# Designing an antibody against a YqgE/AlgH family protein

A loop glutamate, flanked in the fold by hydrophobic side chains, marks the site where an antibody Fv is modelled against this bacterial YqgE/AlgH family protein. All structures here are computed, so every effect on binding is a prediction, not a measurement.

Target: MDYQKEYQGSLKGQFLIAMPGLADPNFHQTVSYICEHTPQGAMGLIINRVHPDLTMGAVFKELNLESIPERDSLHIHLGGPVHTEQIFILHGPPFDWEACHQVTSSLALSNSKDVLEAIAKGGGPSPFIIAIGCGGWGRPP

Starting antibody: VH: QVQLVESGGGLVKPGGSLRLSCVSSGFTFNNYWESWVRQAPGGGLEWVANINHDDNDKYYVDSVKGRFTSSRDNTKNSLFLQLNSLRAEDTGIYYCTRKFFAVFNWGQGTLVTVSS VL: DVVLTQSPLSLPVILGQPASISCRSSQSLLPAAGEIDLNWFQQRPGQSPRRLIYKMFGDNSGVPERFSGSGSGTDFTLEISRVEAEDVGIYYCMQIMGYEITFGQGTKVEIK

The predicted pose of the binder on its target:
Amino acid sequence: MDYQKEYQGSLKGQFLIAMPGLADPNFHQTVSYICEHTPQGAMGLIINRVHPDLTMGAVFKELNLESIPERDSLHIHLGGPVHTEQIFILHGPPFDWEACHQVTSSLALSNSKDVLEAIAKGGGPSPFIIAIGCGGWGRPP
Amino acid sequence: QVQLVESGGGLVKPGGSLRLSCVSSGFTFNNYWESWVRQAPGGGLEWVANINHDDNDKYYVDSVKGRFTSSRDNTKNSLFLQLNSLRAEDTGIYYCTRKFFAVFNWGQGTLVTVSS
Amino acid sequence: DVVLTQSPLSLPVILGQPASISCRSSQSLLPAAGEIDLNWFQQRPGQSPRRLIYKMFGDNSGVPERFSGSGSGTDFTLEISRVEAEDVGIYYCMQIMGYEITFGQGTKVEIK
Repeated sequence: MDYQKEYQGSLKGQFLIAMPGLADPNFHQTVSYICEHTPQGAMGLIINRVHPDLTMGAVFKELNLESIPERDSLHIHLGGPVHTEQIFILHGPPFDWEACHQVTSSLALSNSKDVLEAIAKGGGPSPFIIAIGCGGWGRPP
Repeated sequence: QVQLVESGGGLVKPGGSLRLSCVSSGFTFNNYWESWVRQAPGGGLEWVANINHDDNDKYYVDSVKGRFTSSRDNTKNSLFLQLNSLRAEDTGIYYCTRKFFAVFNWGQGTLVTVSS
Repeated sequence: DVVLTQSPLSLPVILGQPASISCRSSQSLLPAAGEIDLNWFQQRPGQSPRRLIYKMFGDNSGVPERFSGSGSGTDFTLEISRVEAEDVGIYYCMQIMGYEITFGQGTKVEIK
């Protein structure tokens, strides 16, 4: 991505926008939010791709989570080609979840069952988006 | 009700080949990573191969690269592992697994014995 | 390459007493990418493994509350608050780094 070439500090909490003509099918026409950035690499979520068929209702059922109909219809984002077996939740307050990684003062990334359970029941943090998979930079995807 | 059933194990001589299969049932959800994990007699667990749900990303432990090939057929809920150029150290029980988030399922395993 | 080192490799236990198993990772992991996804598996004699702990938390699918996980960074622990006879078996820690799965060597738990 173009920003990696010009990195002079952390890109944590910033967006990466794929340049026109990028041929990598994993990132063509995408906007990614950077959730972690260290000398070993970066991790983020594609935020503008929605899974065409899968909704949270199927996920809640697979995880044996009780849910309400309004939450079953939530869309799931395709967050990237790495860790496509994982669920990530990018969300606002509160930030006291079991596996919550603070990104900025107002946004965190969580990947624990407690956040999903709360969302399933109609509560949980606000705002939020839910993604499957993530993007990695500084390492091959 | 979730079931993963391996088959295709057996006794084979060094240098021989086997094809392992894993058929899954009881799922309504297809967004899993699938893996082969093996266990030598009296030994620990060793990861062998990963494959994602669309057959595009395949990864292997170094000791089997070039000899083993994993594949899947989503229309048949089937995962395959082609074992070529088998060696005595490949002997063990081969499990298929499925993983998504907090879910991790194991099959009952199929025994591969590589012996003269 | 990530290496998971379990300690002890053999653990004789007394029924009704607590027990613990340590797992050390050779690398500290990026928390946001889920590389701290440490799992604990139990393999009873003659059976396939089953997962006890996902991300230091109990798997709510019928795993007894006496099992708990803790730790961070490179050092992780599985606790059994009160050992029961059915807890005999081999316990493995496991972690995913990117697309590779790594297991610890296993800890054999048996009744004294």

Numbering is sequential along each chain. Antibody residues are marked heavy or light, and all others belong to the target. Each round alters the template, the best design so far, and is compared with it.

## Round 1

Problem: Would tyrosine in place of heavy Asp54, methionine in place of heavy Phe101 and glutamine in place of light Glu35 be a predicted gain or loss for binding?

Solution: A gain. In CDR-H2, heavy Asp54 has no steady contact, whereas tyrosine hydrogen-bonds to Arg49 and lies against Leu78, Gly80, Pro81 and Thr84. In CDR-H3, methionine keeps Leu63, Ile87 and a backbone hydrogen bond with Glu85, adding Gln86 but giving up Asn111, Ser112, Lys113 and Leu116. Light residue 35 stops grazing His83. The tyrosine's new contacts may help, but no substitution is isolated. All three enter the template.

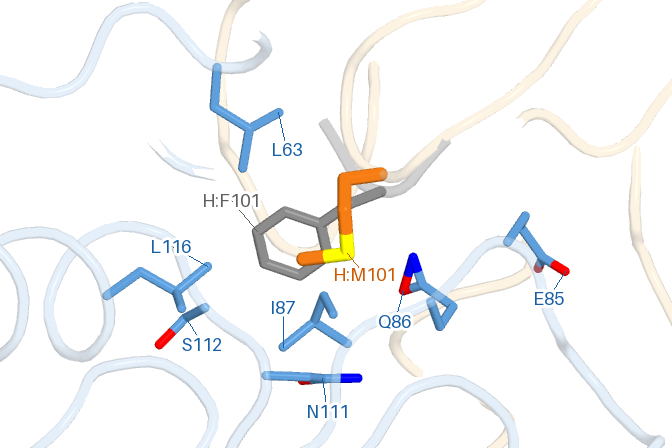
Methionine (orange) in place of heavy Phe101 (gray), with target residues including Leu63, Glu85 and Ile87 in blue. Dashes in these pictures mark polar contacts in a single prediction; some don't hold up in repeat predictions, and the text doesn't count them.

## Round 2

Problem: Identify the predicted impact on binding strength of leucine in place of heavy Trp33.

Solution: Predicted strength increases. Both CDR-H1 side chains rest against Glu85, so the contacts do not explain the gain. The leucine is carried forward.

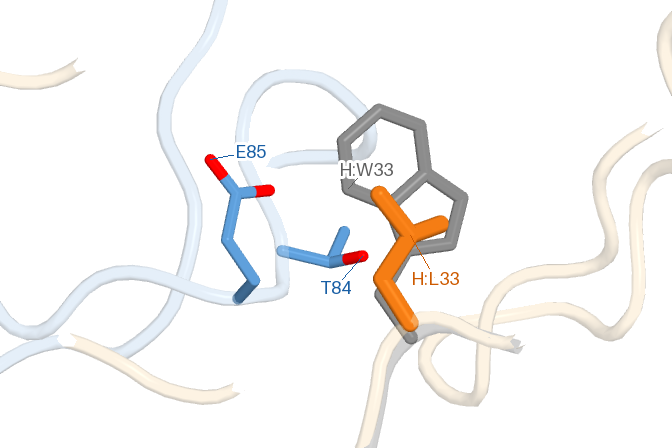
Leucine in place of heavy Trp33, beside Thr84 and Glu85.

## Round 3

Problem: True or false: tyrosine in place of heavy Phe29 strengthens predicted binding.

Solution: False; it becomes far weaker. Tyrosine keeps the helix contacts with Ala58, Val59 and Glu62 and adds Leu54. Although heavy Lys99 gains a salt bridge to Glu85, heavy Tyr32 loses its hydrogen bond and packing with Glu62. The added hydroxyl may suit this largely nonpolar patch poorly and unsettle its neighbors. Phenylalanine stays.

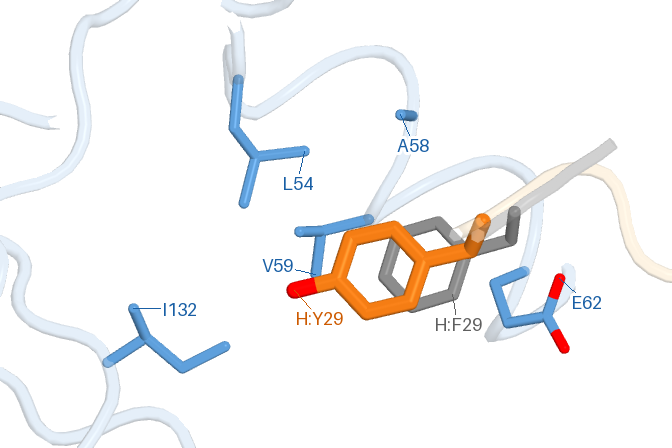
Tyrosine in place of heavy Phe29, near Leu54, Ala58, Val59 and Glu62.

## Round 4

Problem: Would phenylalanine in place of light Ala33 be a gain or a loss for modelled binding?

Solution: Neither one. Alanine makes no steady contact from CDR-L1, while the ring reaches Met43, His83, Phe88 and Cys134. These mostly hydrophobic partners suit it, yet bring no clear benefit. The template is unchanged.

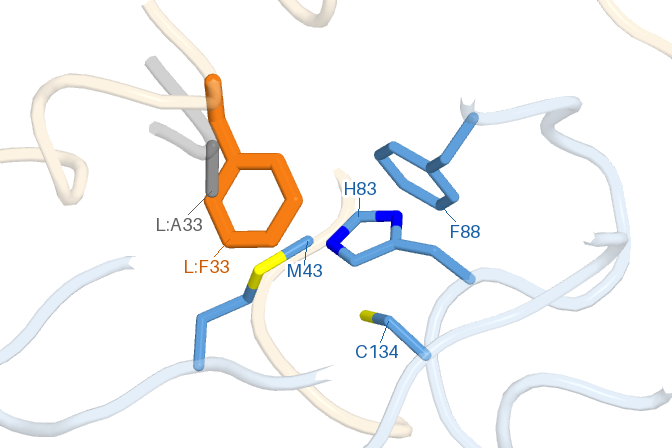
Phenylalanine in place of light Ala33, with Met43, His83, Phe88 and Cys134.

## Round 5

Problem: Identify the expected impact on binding of phenylalanine in place of light Leu30.

Solution: Expected binding is about the same. Leucine touches Gly41, and the larger ring also covers Glu36, Ala42 and Met43. More contact evidently need not mean a better fit, and leucine remains.

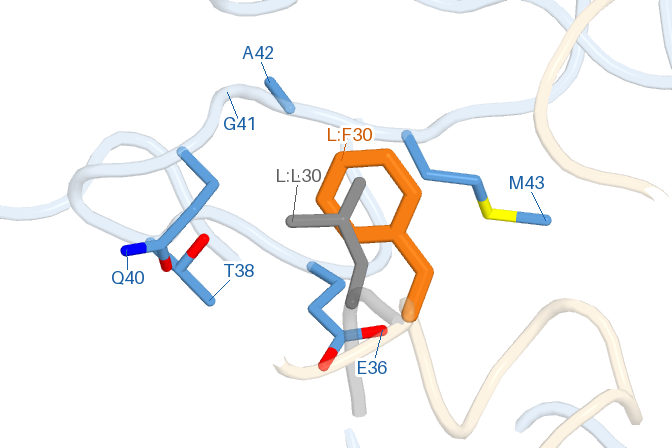
Phenylalanine in place of light Leu30, near Glu36, Gly41, Ala42 and Met43.

## Round 6

Problem: True or false: serine in place of heavy Asp55 improves predicted binding.

Solution: False; it is essentially unchanged. Aspartate only brushes Asn26 and Pro81, while serine hydrogen-bonds to Asn26. Such a bond may merely replace one to water. The serine is not kept.

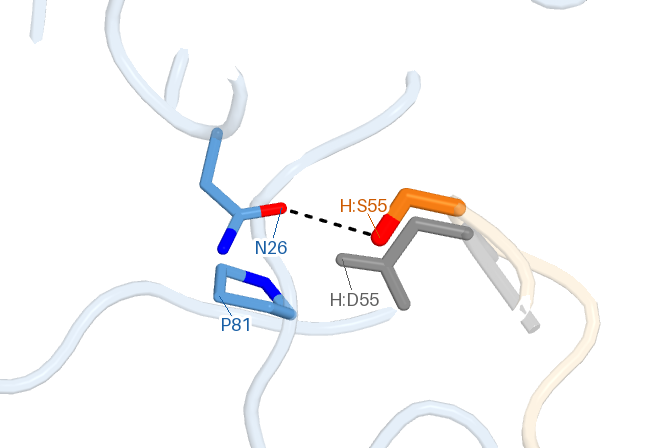
Serine in place of heavy Asp55, beside Asn26 and Pro81.

## Round 7

Problem: Would asparagine in place of heavy Lys99 be a computed gain or loss for binding?

Solution: Neither one. Both side chains lean on Glu85. The lysine forms no salt bridge in this template, which may be why its charge is dispensable. The template keeps lysine.

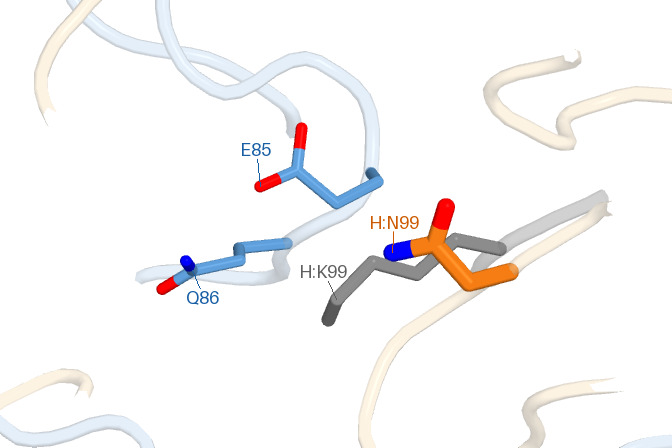
Asparagine in place of heavy Lys99, beside Glu85 and Gln86.

## Round 8

Problem: Identify the predicted impact on binding of isoleucine in place of heavy Leu33, arginine in place of heavy Phe100 and glycine in place of light Asp59.

Solution: Predicted strength falls sharply, and the model cannot place the antibody reliably. In the template, heavy Leu33 meets Glu85, heavy Phe100 nestles among Val59, Leu63, Glu85 and Ile87, and light Asp59 forms a salt bridge with Lys113. Putting a charge among hydrophobic residues is a plausible cause, but any of the three could contribute. None is kept.

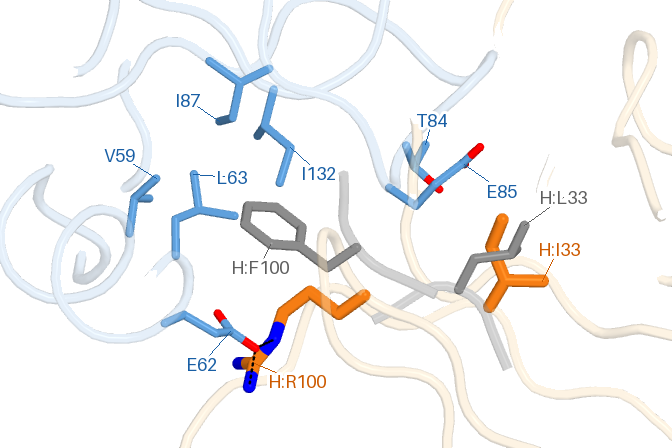
Arginine in place of heavy Phe100 and isoleucine in place of heavy Leu33, with Val59, Leu63, Glu85 and Ile87.

## Round 9

Problem: True or false: asparagine in place of heavy Phe100, with aspartate in place of light Gly98, strengthens modelled binding.

Solution: False; it gets much weaker. Asparagine hydrogen-bonds to Glu62 but abandons the ring's contacts with Val59, Leu63, Glu85 and Ile87. Light residue 98 is marginal either way, skimming Val82. Together with round 8, this suggests that heavy position 100 needs hydrophobic bulk, though neither round isolates it. The template stands.

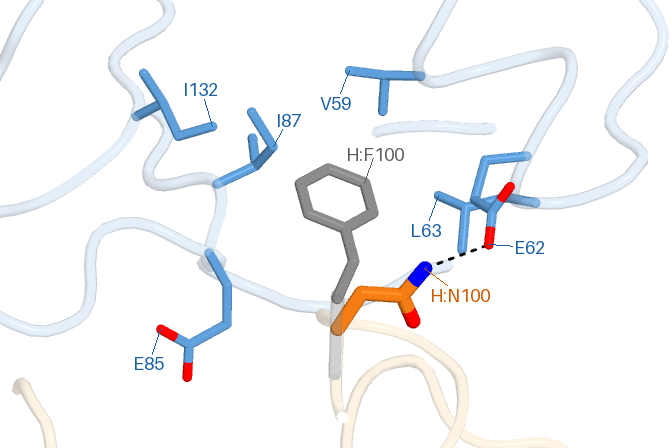
Asparagine in place of heavy Phe100, near Val59, Glu62, Leu63 and Ile87.

## Round 10

Problem: Would tryptophan in place of heavy Ala102, with phenylalanine in place of light Ala33, be a predicted gain or loss for binding?

Solution: A gain. Neither alanine has a steady contact. Tryptophan's broad ring settles against Leu63, Lys113 and Leu116. The pose shifts, and light Phe33 meets Cys35, Glu36, Met43, Phe88, His101, Leu109 and Cys134, with a backbone hydrogen bond to Glu36. Heavy Lys99 also gains a salt bridge to Glu85.

The phenylalanine alone is neutral in round 4, so the tryptophan appears necessary, whether through its own packing or by helping seat the other ring. Both join the template.

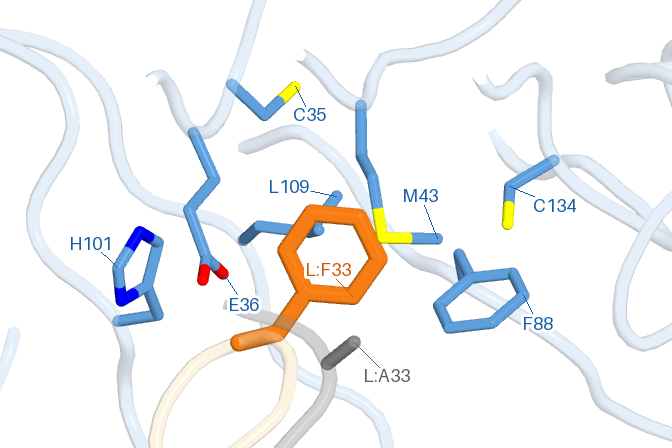
Phenylalanine in place of light Ala33, among Cys35, Met43, Phe88, His101 and Leu109.

## Round 11

Problem: Identify the computed impact on binding of valine in place of heavy Tyr54.

Solution: Computed binding is largely unaffected. Valine gives up the tyrosine's packing against Pro81 and Thr84, and light Asp59 loses its salt bridge to Lys113. Neither interaction seems essential in this pose. Tyrosine is retained.

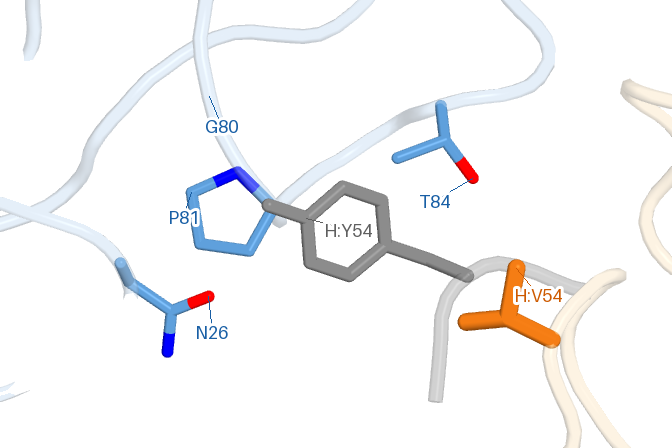
Valine in place of heavy Tyr54, near Pro81 and Thr84.

## Round 12

Problem: True or false: valine in place of heavy Phe29, glycine in place of heavy Asn52 and histidine in place of heavy Met101 together strengthen predicted binding.

Solution: False; it hardly changes. Valine preserves nonpolar contact with Leu54 and Ala58, adds Val59 and makes a backbone hydrogen bond to Glu62. Glycine loses only faint contact with Pro81 and Thr84. Histidine keeps methionine's partners and adds hydrogen bonds to the backbones of Ile87 and Asn111. Heavy Thr28 gains bonds to Glu62, while light Phe33 loses its bond to Glu36. Gains and losses may cancel, and the template stays as it is.

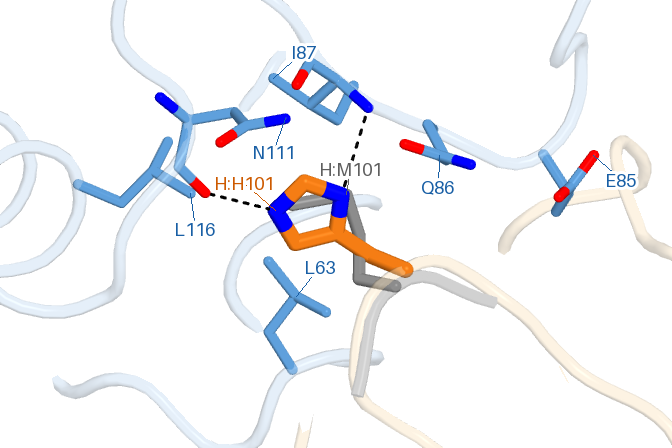
Histidine in place of heavy Met101, with Leu63, Glu85, Ile87 and Asn111.

## Round 13

Problem: Would glutamine in place of heavy Tyr54, with serine in place of light Phe33, be a gain or a loss for expected binding?

Solution: A loss. Glutamine only grazes Pro81 and Thr84. Serine trades the ring's extensive packing and backbone bond for slight contact with Ala99 and His101. Since round 11 tolerates losing the tyrosine, the vacated hydrophobic patch is the likelier cause. Both substitutions are dropped.

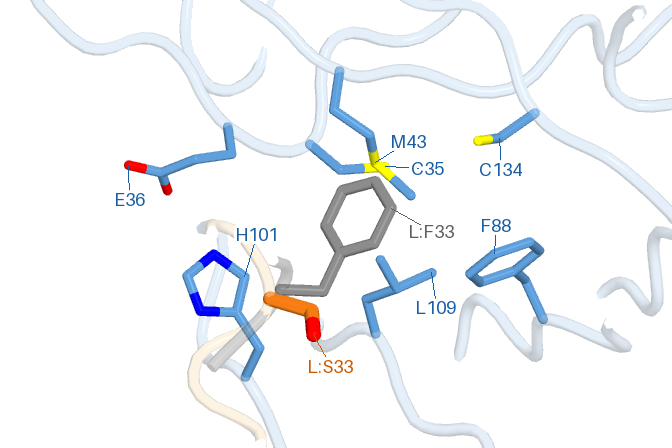
Serine in place of light Phe33, near Met43, Phe88, His101 and Leu109.

## Round 14

Problem: Identify the predicted impact on binding of proline in place of heavy Val103, leucine in place of light Ala32 and phenylalanine in place of light Tyr54.

Solution: Predicted strength decreases. Proline presses on Leu63, which valine only brushes, and framework position light 54 loses its faint contact with Gln86. Where alanine skims Glu36, leucine reaches Met43, His101 and Leu109, all partners of light Phe33. That ring loses Cys35 and its bond to Glu36, hinting at crowding, though the proline could also strain CDR-H3. None is adopted.

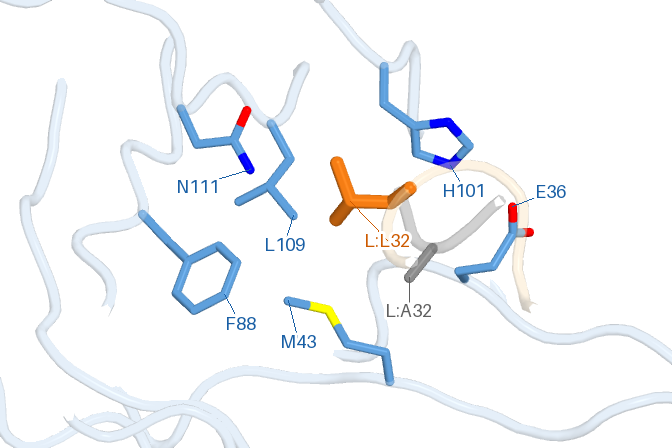
Leucine in place of light Ala32, near Met43, His101 and Leu109.

## The resulting design

The best design is the round 10 template, carrying heavy Leu33, Tyr54, Met101 and Trp102 with light Phe33 and Gln35. Its interface is confidently modelled, and its predicted binding is far better than the starting antibody's.

Final antibody: VH: QVQLVESGGGLVKPGGSLRLSCVSSGFTFNNYLESWVRQAPGGGLEWVANINHYDNDKYYVDSVKGRFTSSRDNTKNSLFLQLNSLRAEDTGIYYCTRKFMWVFNWGQGTLVTVSS VL: DVVLTQSPLSLPVILGQPASISCRSSQSLLPAFGQIDLNWFQQRPGQSPRRLIYKMFGDNSGVPERFSGSGSGTDFTLEISRVEAEDVGIYYCMQIMGYEITFGQGTKVEIK

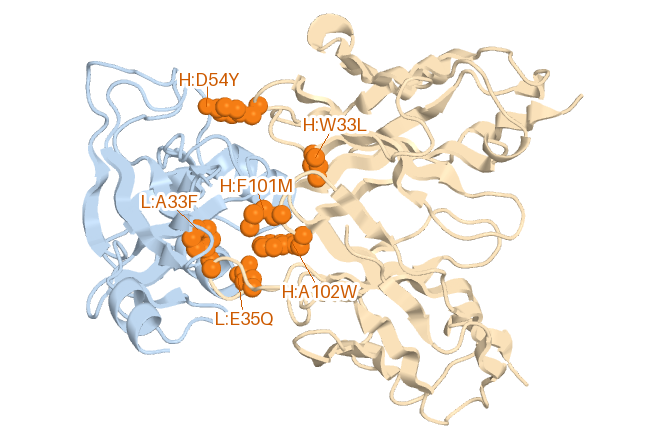
The whole final complex, with the target pale blue, the antibody pale orange and side chains that differ from the start as orange spheres.

## What the target wants

The predictions favor a hydrophobic CDR-H3: phenylalanine at heavy 100 against Val59, Leu63 and Ile87, and tryptophan at heavy 102 against Leu63, Lys113 and Leu116. Between them, heavy 101 holds a backbone hydrogen bond to Glu85 as phenylalanine, methionine or histidine. Alongside the tryptophan, they favor phenylalanine at light 33, on the patch around Met43, Phe88 and Leu109. Heavy 29 suits a nonpolar side chain, and heavy 33 prefers leucine to tryptophan. Heavy 54, 55 and 99 and light 30 tolerate the single substitutions tried.

The predictions disfavor tyrosine at heavy 29. Less certainly, because other substitutions accompany them, they disfavor polar or charged residues at heavy 100, serine at light 33 and extra bulk at light 32.